Client: What is the target, and where does the antibody sit on it?

Consultant: It is a cupin type-2 domain-containing protein. The site covers strands joined by a turn of two glycines, along with neighboring loops.

Client: Here is the target sequence: MSLIDFKSVAAAQAVAWKSTIVGEVGPARIKVLRMDAQAYEAEVHDYNEGLLVLDGRMMLEVGGETIVVEAGQMYLALAGTLHAVLPGSHGTLAIIDV

And here is the starting Fv: VH: QVQLLESGAELARPGASVKLSCKASGYTFTLYSIQWVRQRPGQGLEWIGAIDIKNGTTRYSQKFKGKATLTADTSSSTASMQLSSLASEDSAVYYCARWFHGIDYWGQGTSVTVSS VL: DIQMTQSPSSLSASLGGKVTITCKANQDIFGPVAWYQHKPGKGPRLLIYYAGRLASGISSRFSGSGSGRDYSFSISNLEPEDAATYYCLQSLGSIKTFGGGTKLEIK

Predicted structure:
Amino acid sequence: MSLIDFKSVAAAQAVAWKSTIVGEVGPARIKVLRMDAQAYEAEVHDYNEGLLVLDGRMMLEVGGETIVVEAGQMYLALAGTLHAVLPGSHGTLAIIDV
Amino acid sequence: QVQLLESGAELARPGASVKLSCKASGYTFTLYSIQWVRQRPGQGLEWIGAIDIKNGTTRYSQKFKGKATLTADTSSSTASMQLSSLASEDSAVYYCARWFHGIDYWGQGTSVTVSS
Amino acid sequence: DIQMTQSPSSLSASLGGKVTITCKANQDIFGPVAWYQHKPGKGPRLLIYYAGRLASGISSRFSGSGSGRDYSFSISNLEPEDAATYYCLQSLGSIKTFGGGTKLEIK
Repeated sequence: MSLIDFKSVAAAQAVAWKSTIVGEVGPARIKVLRMDAQAYEAEVHDYNEGLLVLDGRMMLEVGGETIVVEAGQMYLALAGTLHAVLPGSHGTLAIIDV
Repeated sequence: QVQLLESGAELARPGASVKLSCKASGYTFTLYSIQWVRQRPGQGLEWIGAIDIKNGTTRYSQKFKGKATLTADTSSSTASMQLSSLASEDSAVYYCARWFHGIDYWGQGTSVTVSS
Repeated sequence: DIQMTQSPSSLSASLGGKVTITCKANQDIFGPVAWYQHKPGKGPRLLIYYAGRLASGISSRFSGSGSGRDYSFSISNLEPEDAATYYCLQSLGSIKTFGGGTKLEIK
């Protein structure tokens, strides 16, 4: 469908932090997941990743700093940037990557 | 296997500057920031500042702005701290350290003594 | 800079007992609090991060908790090697702040 309800798709997922592809725009994929308060393993990618918080907040460790990404904000994790999800997140996260 | 090897002890006069170095090995230097911490005799730990190795961004505790300057050289995997306008209260052991969820690896410490 | 008020500054306890140390921030900080053990002649050791997560290789006798401004750290079943100075460290945002430290003696 062309109308995408991110919150409804995220809420239907049985497993937190597991993304579902909901669309593509050119080479970019649009994904969504629901966040829970668990910590997640650190990641680094060779591509850019947009981490857009739709509601709630994401607790992120990047560059030795703790960043709170609030609803309506995106953290753009550039290629080669180690980032990790810390405890205390909740809500809906949209991901834009390739 | 992660190792942070700091430069040797420094003896300086008031008003001088010193440059401390911290050579990292055993991990990908650009993925982690380097923190600097000091401990004055009989005192607790004080956070000085940090440098993000990948992009060069520096942060300083308010107390150390103007006192400390942090740099890094990725080709030699070395982080450095310059301390300027030294005074007797700057006599301390200075540590470099790696950050991952907390300071997970510490250098051995560099003693700086400021005396006339 | 966020300030962390750590208490007590020192304490003494018996083998097999339990101690609790606290740190209070001067603003809400959302959990990024670590706890370190520092012994003379050794570098500090990370015990707990993000308020309550146990660092790799650290005994479950160590625990941490807290939210908002108030954070606590406990050692259960005290052993002689627990004699040390303990520090909290807050790391919200870009500036980090140590608490003043707590010297623990084992009797």

Consultant: I number each chain sequentially, without an antibody numbering scheme. Residues marked VH or VL are the binder's, and the rest are the target's. Every structure and verdict here comes from computation, not from measured binding. Each candidate is built on the current lead and compared with it.

Client: What does VL S91G + L92E do?

Consultant: In CDR-L3, VL Ser91 hydrogen-bonds to Thr66 through its backbone, while VL Leu92 grazes Thr66 and Val68. The modelled interaction gets much weaker, so the starting design stays. No reliable pose emerges, leaving the new contacts unknown. Glycine may loosen the loop, or glutamate may fit poorly beside Val68.

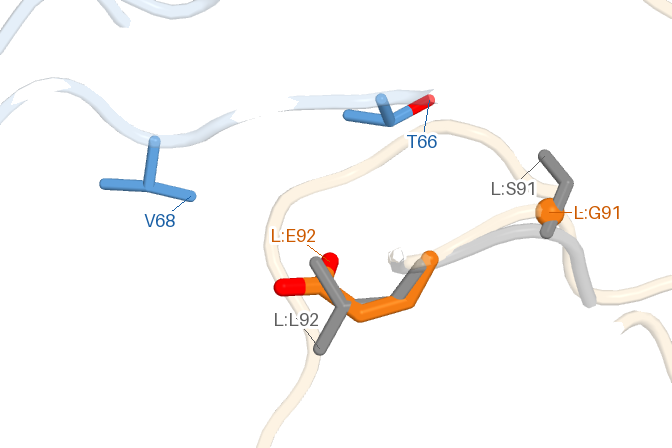
VL S91G + L92E is overlaid on the earlier pose near Thr66 and Val68, with old side chains gray, new ones orange and target residues blue. The close-ups each come from a single predicted structure, whose polar contacts are dashed; the description keeps to bonds found in a majority of the models.

Client: What about VH Y32R + VL F30Y?

Consultant: VH Tyr32 in CDR-H1 rests on Leu82, and VL Phe30 in CDR-L1 on Arg57. This candidate ranks far worse. VL Tyr30 adds Met59 and Val68, but VH Arg32 hardly reaches Leu82, and VH Phe100 loses both Ala42 and Leu82. A charge may disrupt that nonpolar cluster, though the pair cannot establish this.

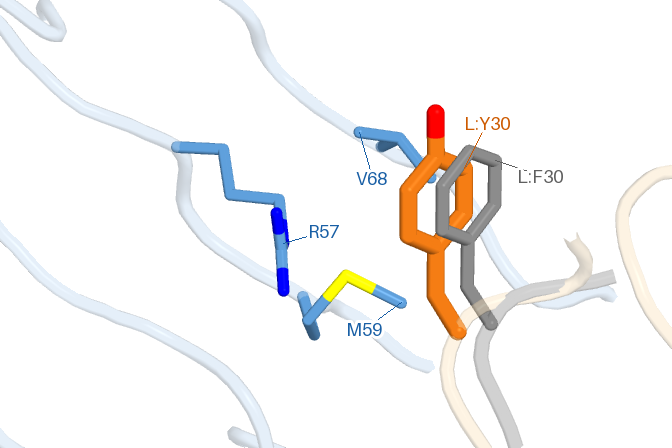
VL F30Y is shown with Arg57, Met59 and Val68.

Client: And VH D52Y + VL Y50F?

Consultant: VH Asp52 in CDR-H2 only brushes Gly63. VL Tyr50 in CDR-L2 lies against Leu86 and Pro87 and hydrogen-bonds to the Pro87 backbone. The pair ranks better and becomes the current lead. VH Tyr52 settles on Gly63, and VH Lys54 gains Thr81. VL Phe50 keeps its packing without the hydrogen bond, which thus seems dispensable. Glycine leaves its backbone open to a flat ring, a plausible gain, but either mutation could be responsible.

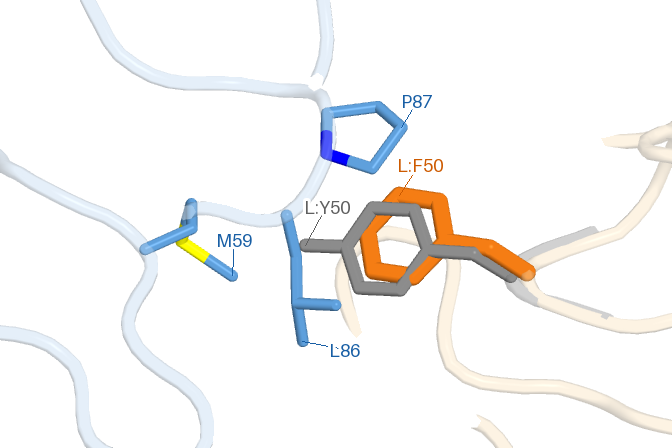
VL Y50F appears beside Met59, Leu86 and Pro87.

Client: How does VH R59Y + W99N fare?

Consultant: VH Arg59 in CDR-H2 forms a salt bridge with Glu65. VH Trp99 in CDR-H3 hydrogen-bonds to Glu61 and covers Gly64. The change is expected to hurt badly. VH Tyr59 hydrogen-bonds to Glu65, and VH Asn99 to the Gly64 backbone. These bonds probably cannot replace a charge pair and a large ring anchored on Glu61.

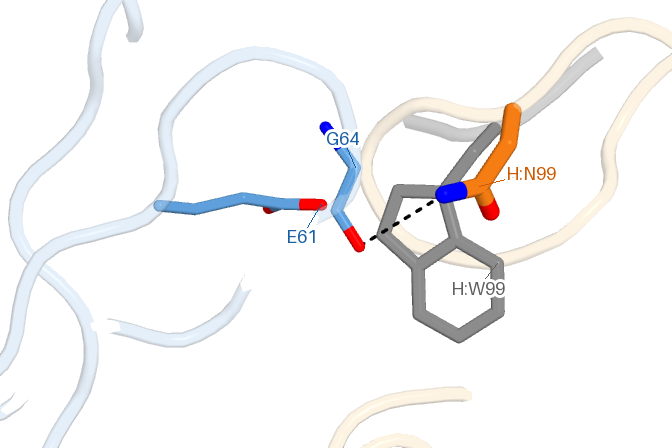
VH W99N is drawn with Glu61 and Gly64.

Client: What happens with VL L92F?

Consultant: VL Leu92 has just a glancing contact with Thr66 and Val68. The mutation is computed to be unfavorable. Phenylalanine touches the same two residues just as lightly, so the contacts do not explain the loss.

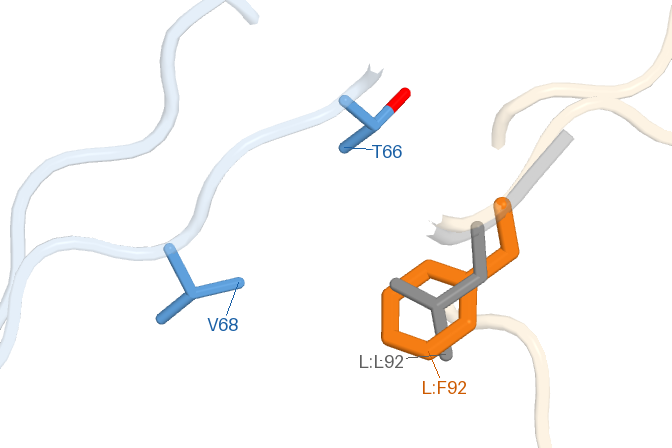
VL L92F is shown near Thr66 and Val68.

Client: What about VH K54T + F100K?

Consultant: VH Lys54 hydrogen-bonds to the Ala79 backbone and lies along Gly80 and Thr81. VH Phe100, in CDR-H3, packs against Ala42 and Leu82. The modelled interaction gets far weaker. VH Thr54 scarcely meets Gly80, and VH Lys100 finds no stable partner. Threonine is probably too short to span that loop, and lysine ill suited to a nonpolar patch, but their shares are unclear.

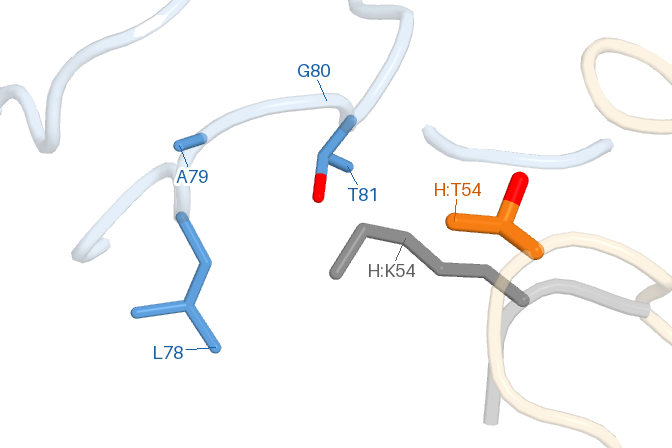
VH K54T is seen against Leu78, Ala79, Gly80 and Thr81.

Client: And VL P32L?

Consultant: In the current lead, VL Pro32 of CDR-L1 makes only faint contact with Thr66. The mutation is expected to help, and this candidate takes over as lead. Leucine packs against both Thr66 and Leu86, while VL Phe50 gains Ala39. The longer nonpolar side chain likely fills space that proline leaves open.

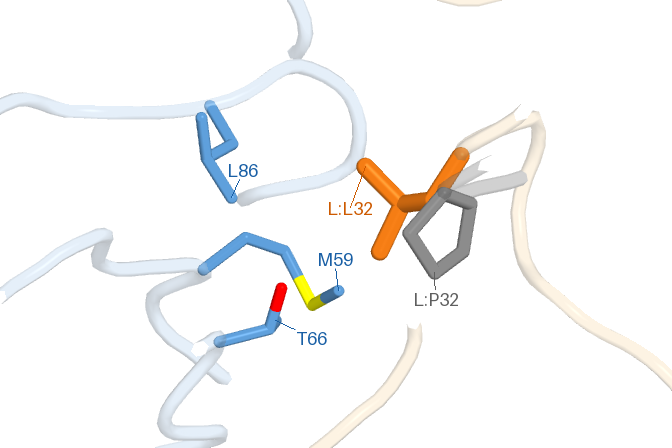
VL P32L is displayed with Met59, Thr66 and Leu86.

Client: How does VH F100G + VL R53K compare?

Consultant: VH Phe100 sits on Ala42 and Leu82, while VL Arg53 in CDR-L2 skims Ala39. The candidate ranks worse. VH Gly100 only grazes Glu61, VL Lys53 has no lasting contact, and VH His101 loses its backbone hydrogen bond to Glu61. Removing the ring may both uncover the patch and loosen CDR-H3, although the VL mutation could contribute.

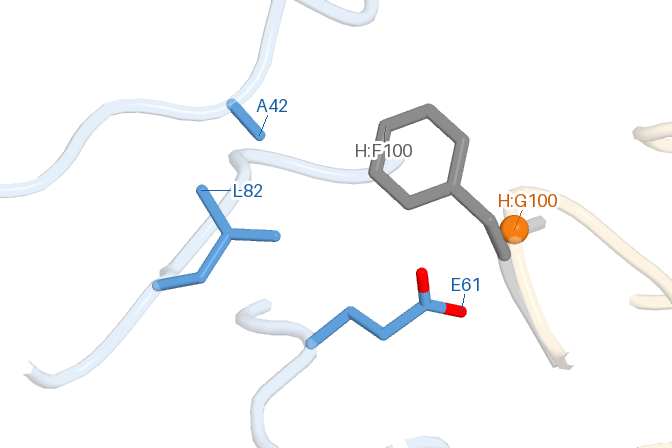
VH F100G is shown with Ala42, Glu61 and Leu82.

Client: What does VH Y52I do?

Consultant: VH Tyr52 now lies across Val62 and Gly63. With isoleucine, the modelled interaction gets weaker. It contacts Gly63 and Glu65 but gives up Val62, and VH Lys54 loses Thr81. Nonpolar character alone seems insufficient, and the ring's shape may also support the nearby lysine.

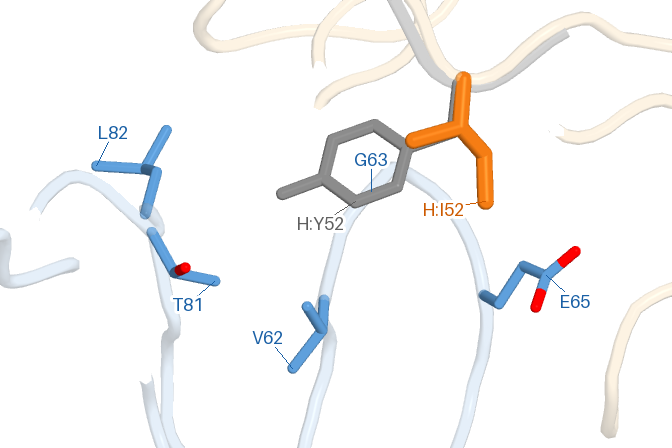
VH Y52I appears among Val62, Gly63, Glu65, Thr81 and Leu82.

Client: What about VH F100L?

Consultant: That replaces the ring against Ala42 and Leu82. The ranking is essentially unchanged, and the lead keeps phenylalanine. Leucine touches Ala42, Glu61 and Leu82 only lightly. A sizeable nonpolar side chain may be enough here, even without close aromatic packing.

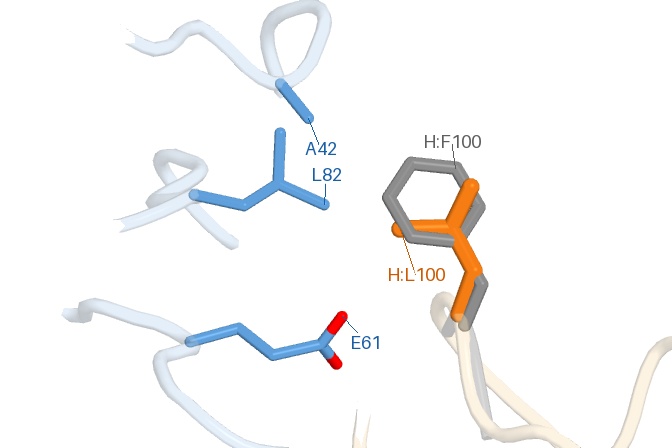
VH F100L is drawn beside Ala42, Glu61 and Leu82.

Client: And VH L31V?

Consultant: VH Leu31 in CDR-H1 leans on Leu82. Shortening it is computed to be unfavorable. Valine still packs on Leu82, so no lost contact accounts for the result. It may simply cover that residue less well.

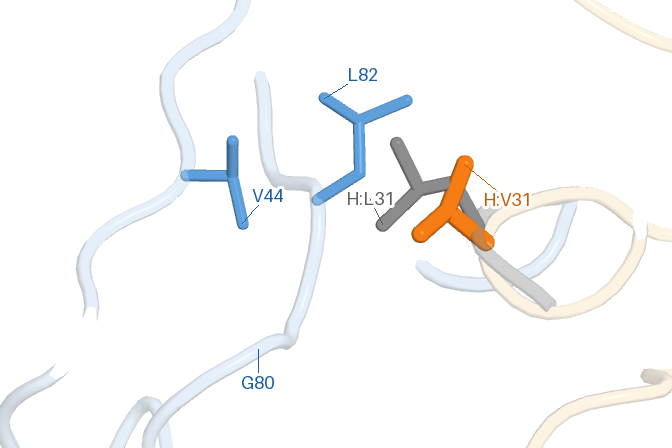
VH L31V is shown near Val44, Gly80 and Leu82.

Client: How does VH Y52A fare?

Consultant: It removes the ring covering Val62 and Gly63, and it ranks worse. Alanine hardly reaches Gly63, and VH Lys54 again loses Thr81. Together with the isoleucine result, this suggests that tyrosine's broad face matters on this turn.

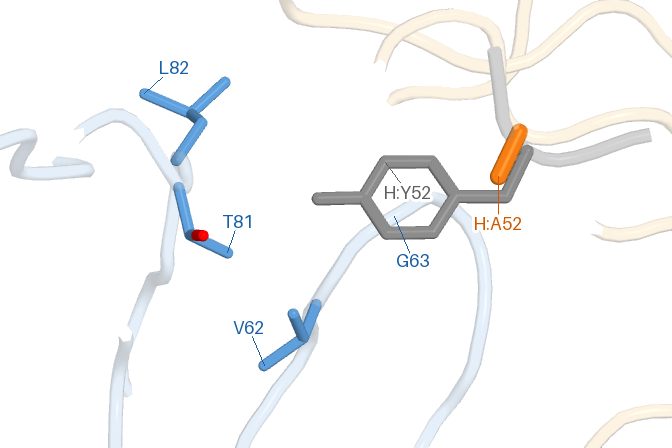
VH Y52A is pictured with Val62, Gly63, Thr81 and Leu82.

Client: What happens with VH S33T + VL K96Y?

Consultant: VH Ser33 in CDR-H1 hydrogen-bonds to the Gly63 backbone, and VL Lys96 in CDR-L3 to that of Gly64. The pair is computed to be strongly unfavorable. Both replacements keep those bonds, but VH Arg59 trades its Glu65 salt bridge for a hydrogen bond to the Gly63 backbone. Extra bulk around the turn may displace the arginine, and losing a positive charge near Glu65 could also matter.

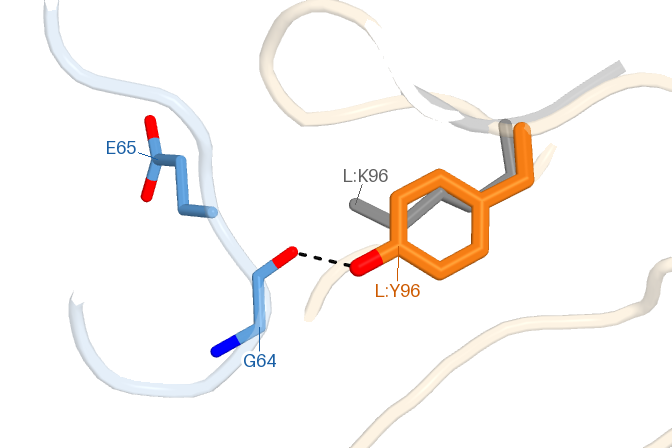
VL K96Y is shown next to Gly64 and Glu65.

Client: What about VH Y52R + W99S?

Consultant: VH Tyr52 covers Val62 and Gly63, while VH Trp99 covers Gly64 and bonds to Glu61. The modelled interaction gets weaker. VH Arg52 hydrogen-bonds to Tyr75, and VH Ser99 just brushes the two glycines. VH Phe100 gains Glu61 and Gly63, but VL Leu32 and VL Gly93 lose their hold on Thr66. Removing both rings seems to shift how the antibody sits.

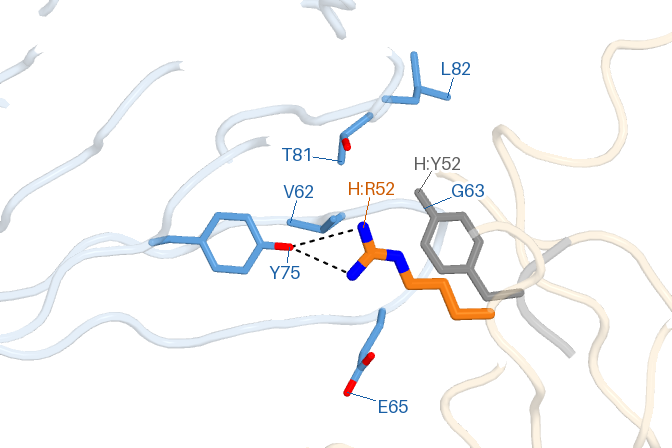
VH Y52R is drawn with Val62, Gly63, Glu65, Tyr75, Thr81 and Leu82.

Client: And VL F30Y by itself?

Consultant: VL Phe30 now rests on Arg57 and Met59. The ranking stays about level, so the lead is retained. Tyrosine keeps both contacts, and its hydroxyl appears to add little. That points to VH Y32R as the likelier cause of the earlier pair's large drop, though the lead has changed since.

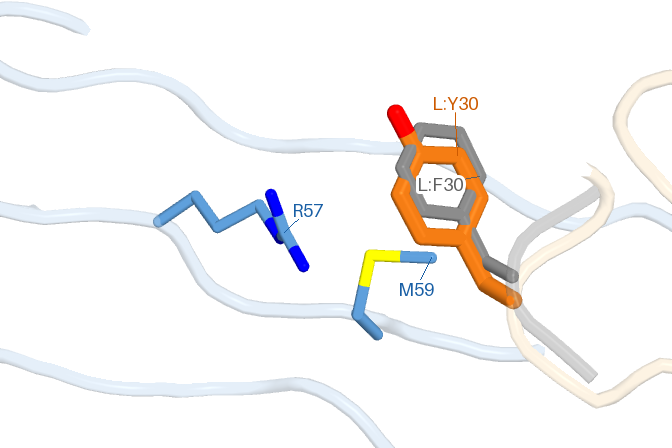
VL F30Y is seen beside Arg57 and Met59.

Client: How does VL F30L + F50W compare?

Consultant: VL Phe30 contacts Arg57 and Met59, and VL Phe50 contacts Ala39, Leu86 and Pro87. The modelled interaction gets stronger, making this the current lead. VL Leu30 keeps only Met59, while VL Trp50 keeps all three partners. The larger ring may cover that nonpolar patch more fully, but neither mutation is tested alone.

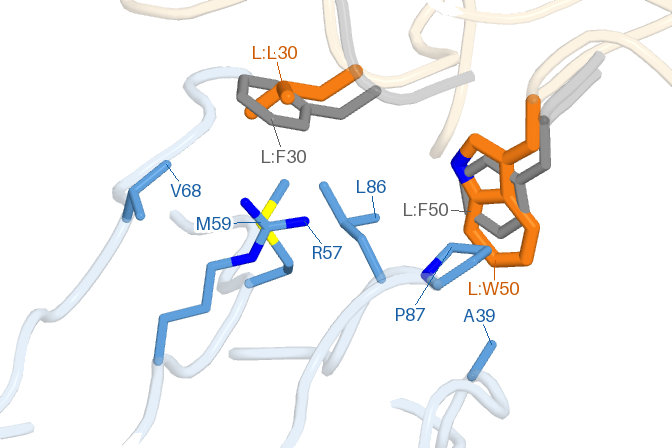
VL F30L + F50W is shown with Ala39, Arg57, Met59, Val68, Leu86 and Pro87.

Client: What does VH K54N + VL L92S do?

Consultant: VH Lys54 bonds to the Ala79 backbone and runs along Gly80 and Thr81, while VL Leu92 grazes Thr66. The computed effect is roughly neutral, and neither mutation is adopted. VH Asn54 hydrogen-bonds to the Gly80 backbone, and VL Ser92 still skims Thr66. One backbone bond may substitute for another, unless the two mutations offset each other.

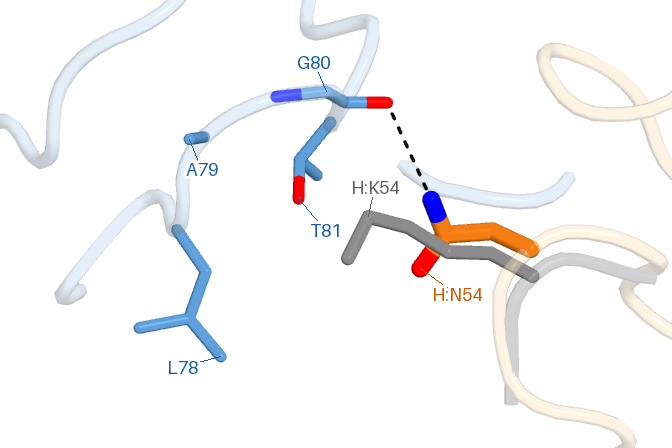
VH K54N appears with Leu78, Ala79, Gly80 and Thr81.

Client: Which design comes out best overall?

Consultant: The one carrying VH D52Y and VL F30L + P32L + Y50W, with VL position 50 passing through phenylalanine. It ranks far better than the start, and its interface is predicted with confidence.

Its sequence is: VH: QVQLLESGAELARPGASVKLSCKASGYTFTLYSIQWVRQRPGQGLEWIGAIYIKNGTTRYSQKFKGKATLTADTSSSTASMQLSSLASEDSAVYYCARWFHGIDYWGQGTSVTVSS VL: DIQMTQSPSSLSASLGGKVTITCKANQDILGLVAWYQHKPGKGPRLLIYWAGRLASGISSRFSGSGSGRDYSFSISNLEPEDAATYYCLQSLGSIKTFGGGTKLEIK

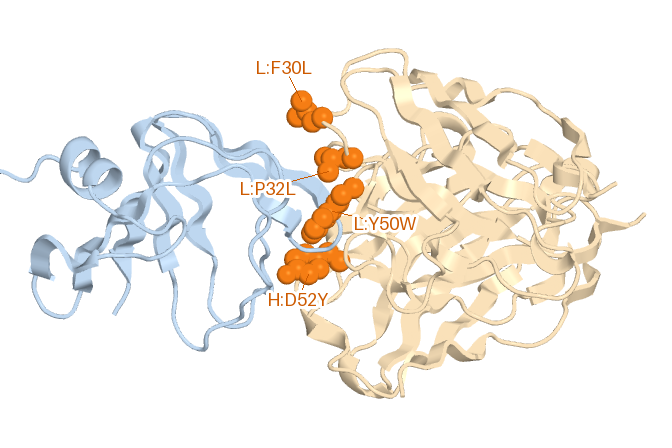
The final complex shows the target in pale blue and the binder in pale orange, with side chains that differ from the start as orange spheres.

Client: So what does this target want from a binder?

Consultant: The predictions favor aromatic cover and polar anchors along the stretch from Glu61 to Thr66. VH Tyr52 covers Val62 and Gly63, VH Trp99 and VH His101 bond to Glu61, and VH Arg59 pairs with Glu65. VH Ser33 and VL Lys96 hold the glycine backbones, and the backbones of VL Ser91 and VL Gly93 hold Thr66.

On the flanks, they favor substantial nonpolar side chains. Leu82 takes VH Leu31, VH Tyr32 and phenylalanine or leucine at VH position 100. The surface formed by Ala39, Met59, Thr66, Leu86 and Pro87 takes VL Leu30, VL Leu32 and VL Trp50. VH position 54 seems to suit a side chain that can bond to the backbone at Ala79 or Gly80.

They disfavor isoleucine or alanine at VH position 52, valine at VH position 31 and phenylalanine at VL position 92. On the less certain evidence of paired mutations, they also argue against positive charges facing Leu82, shrinking VH Trp99, glycine at VH position 100 or VL position 91, and changes that break the Glu65 salt bridge.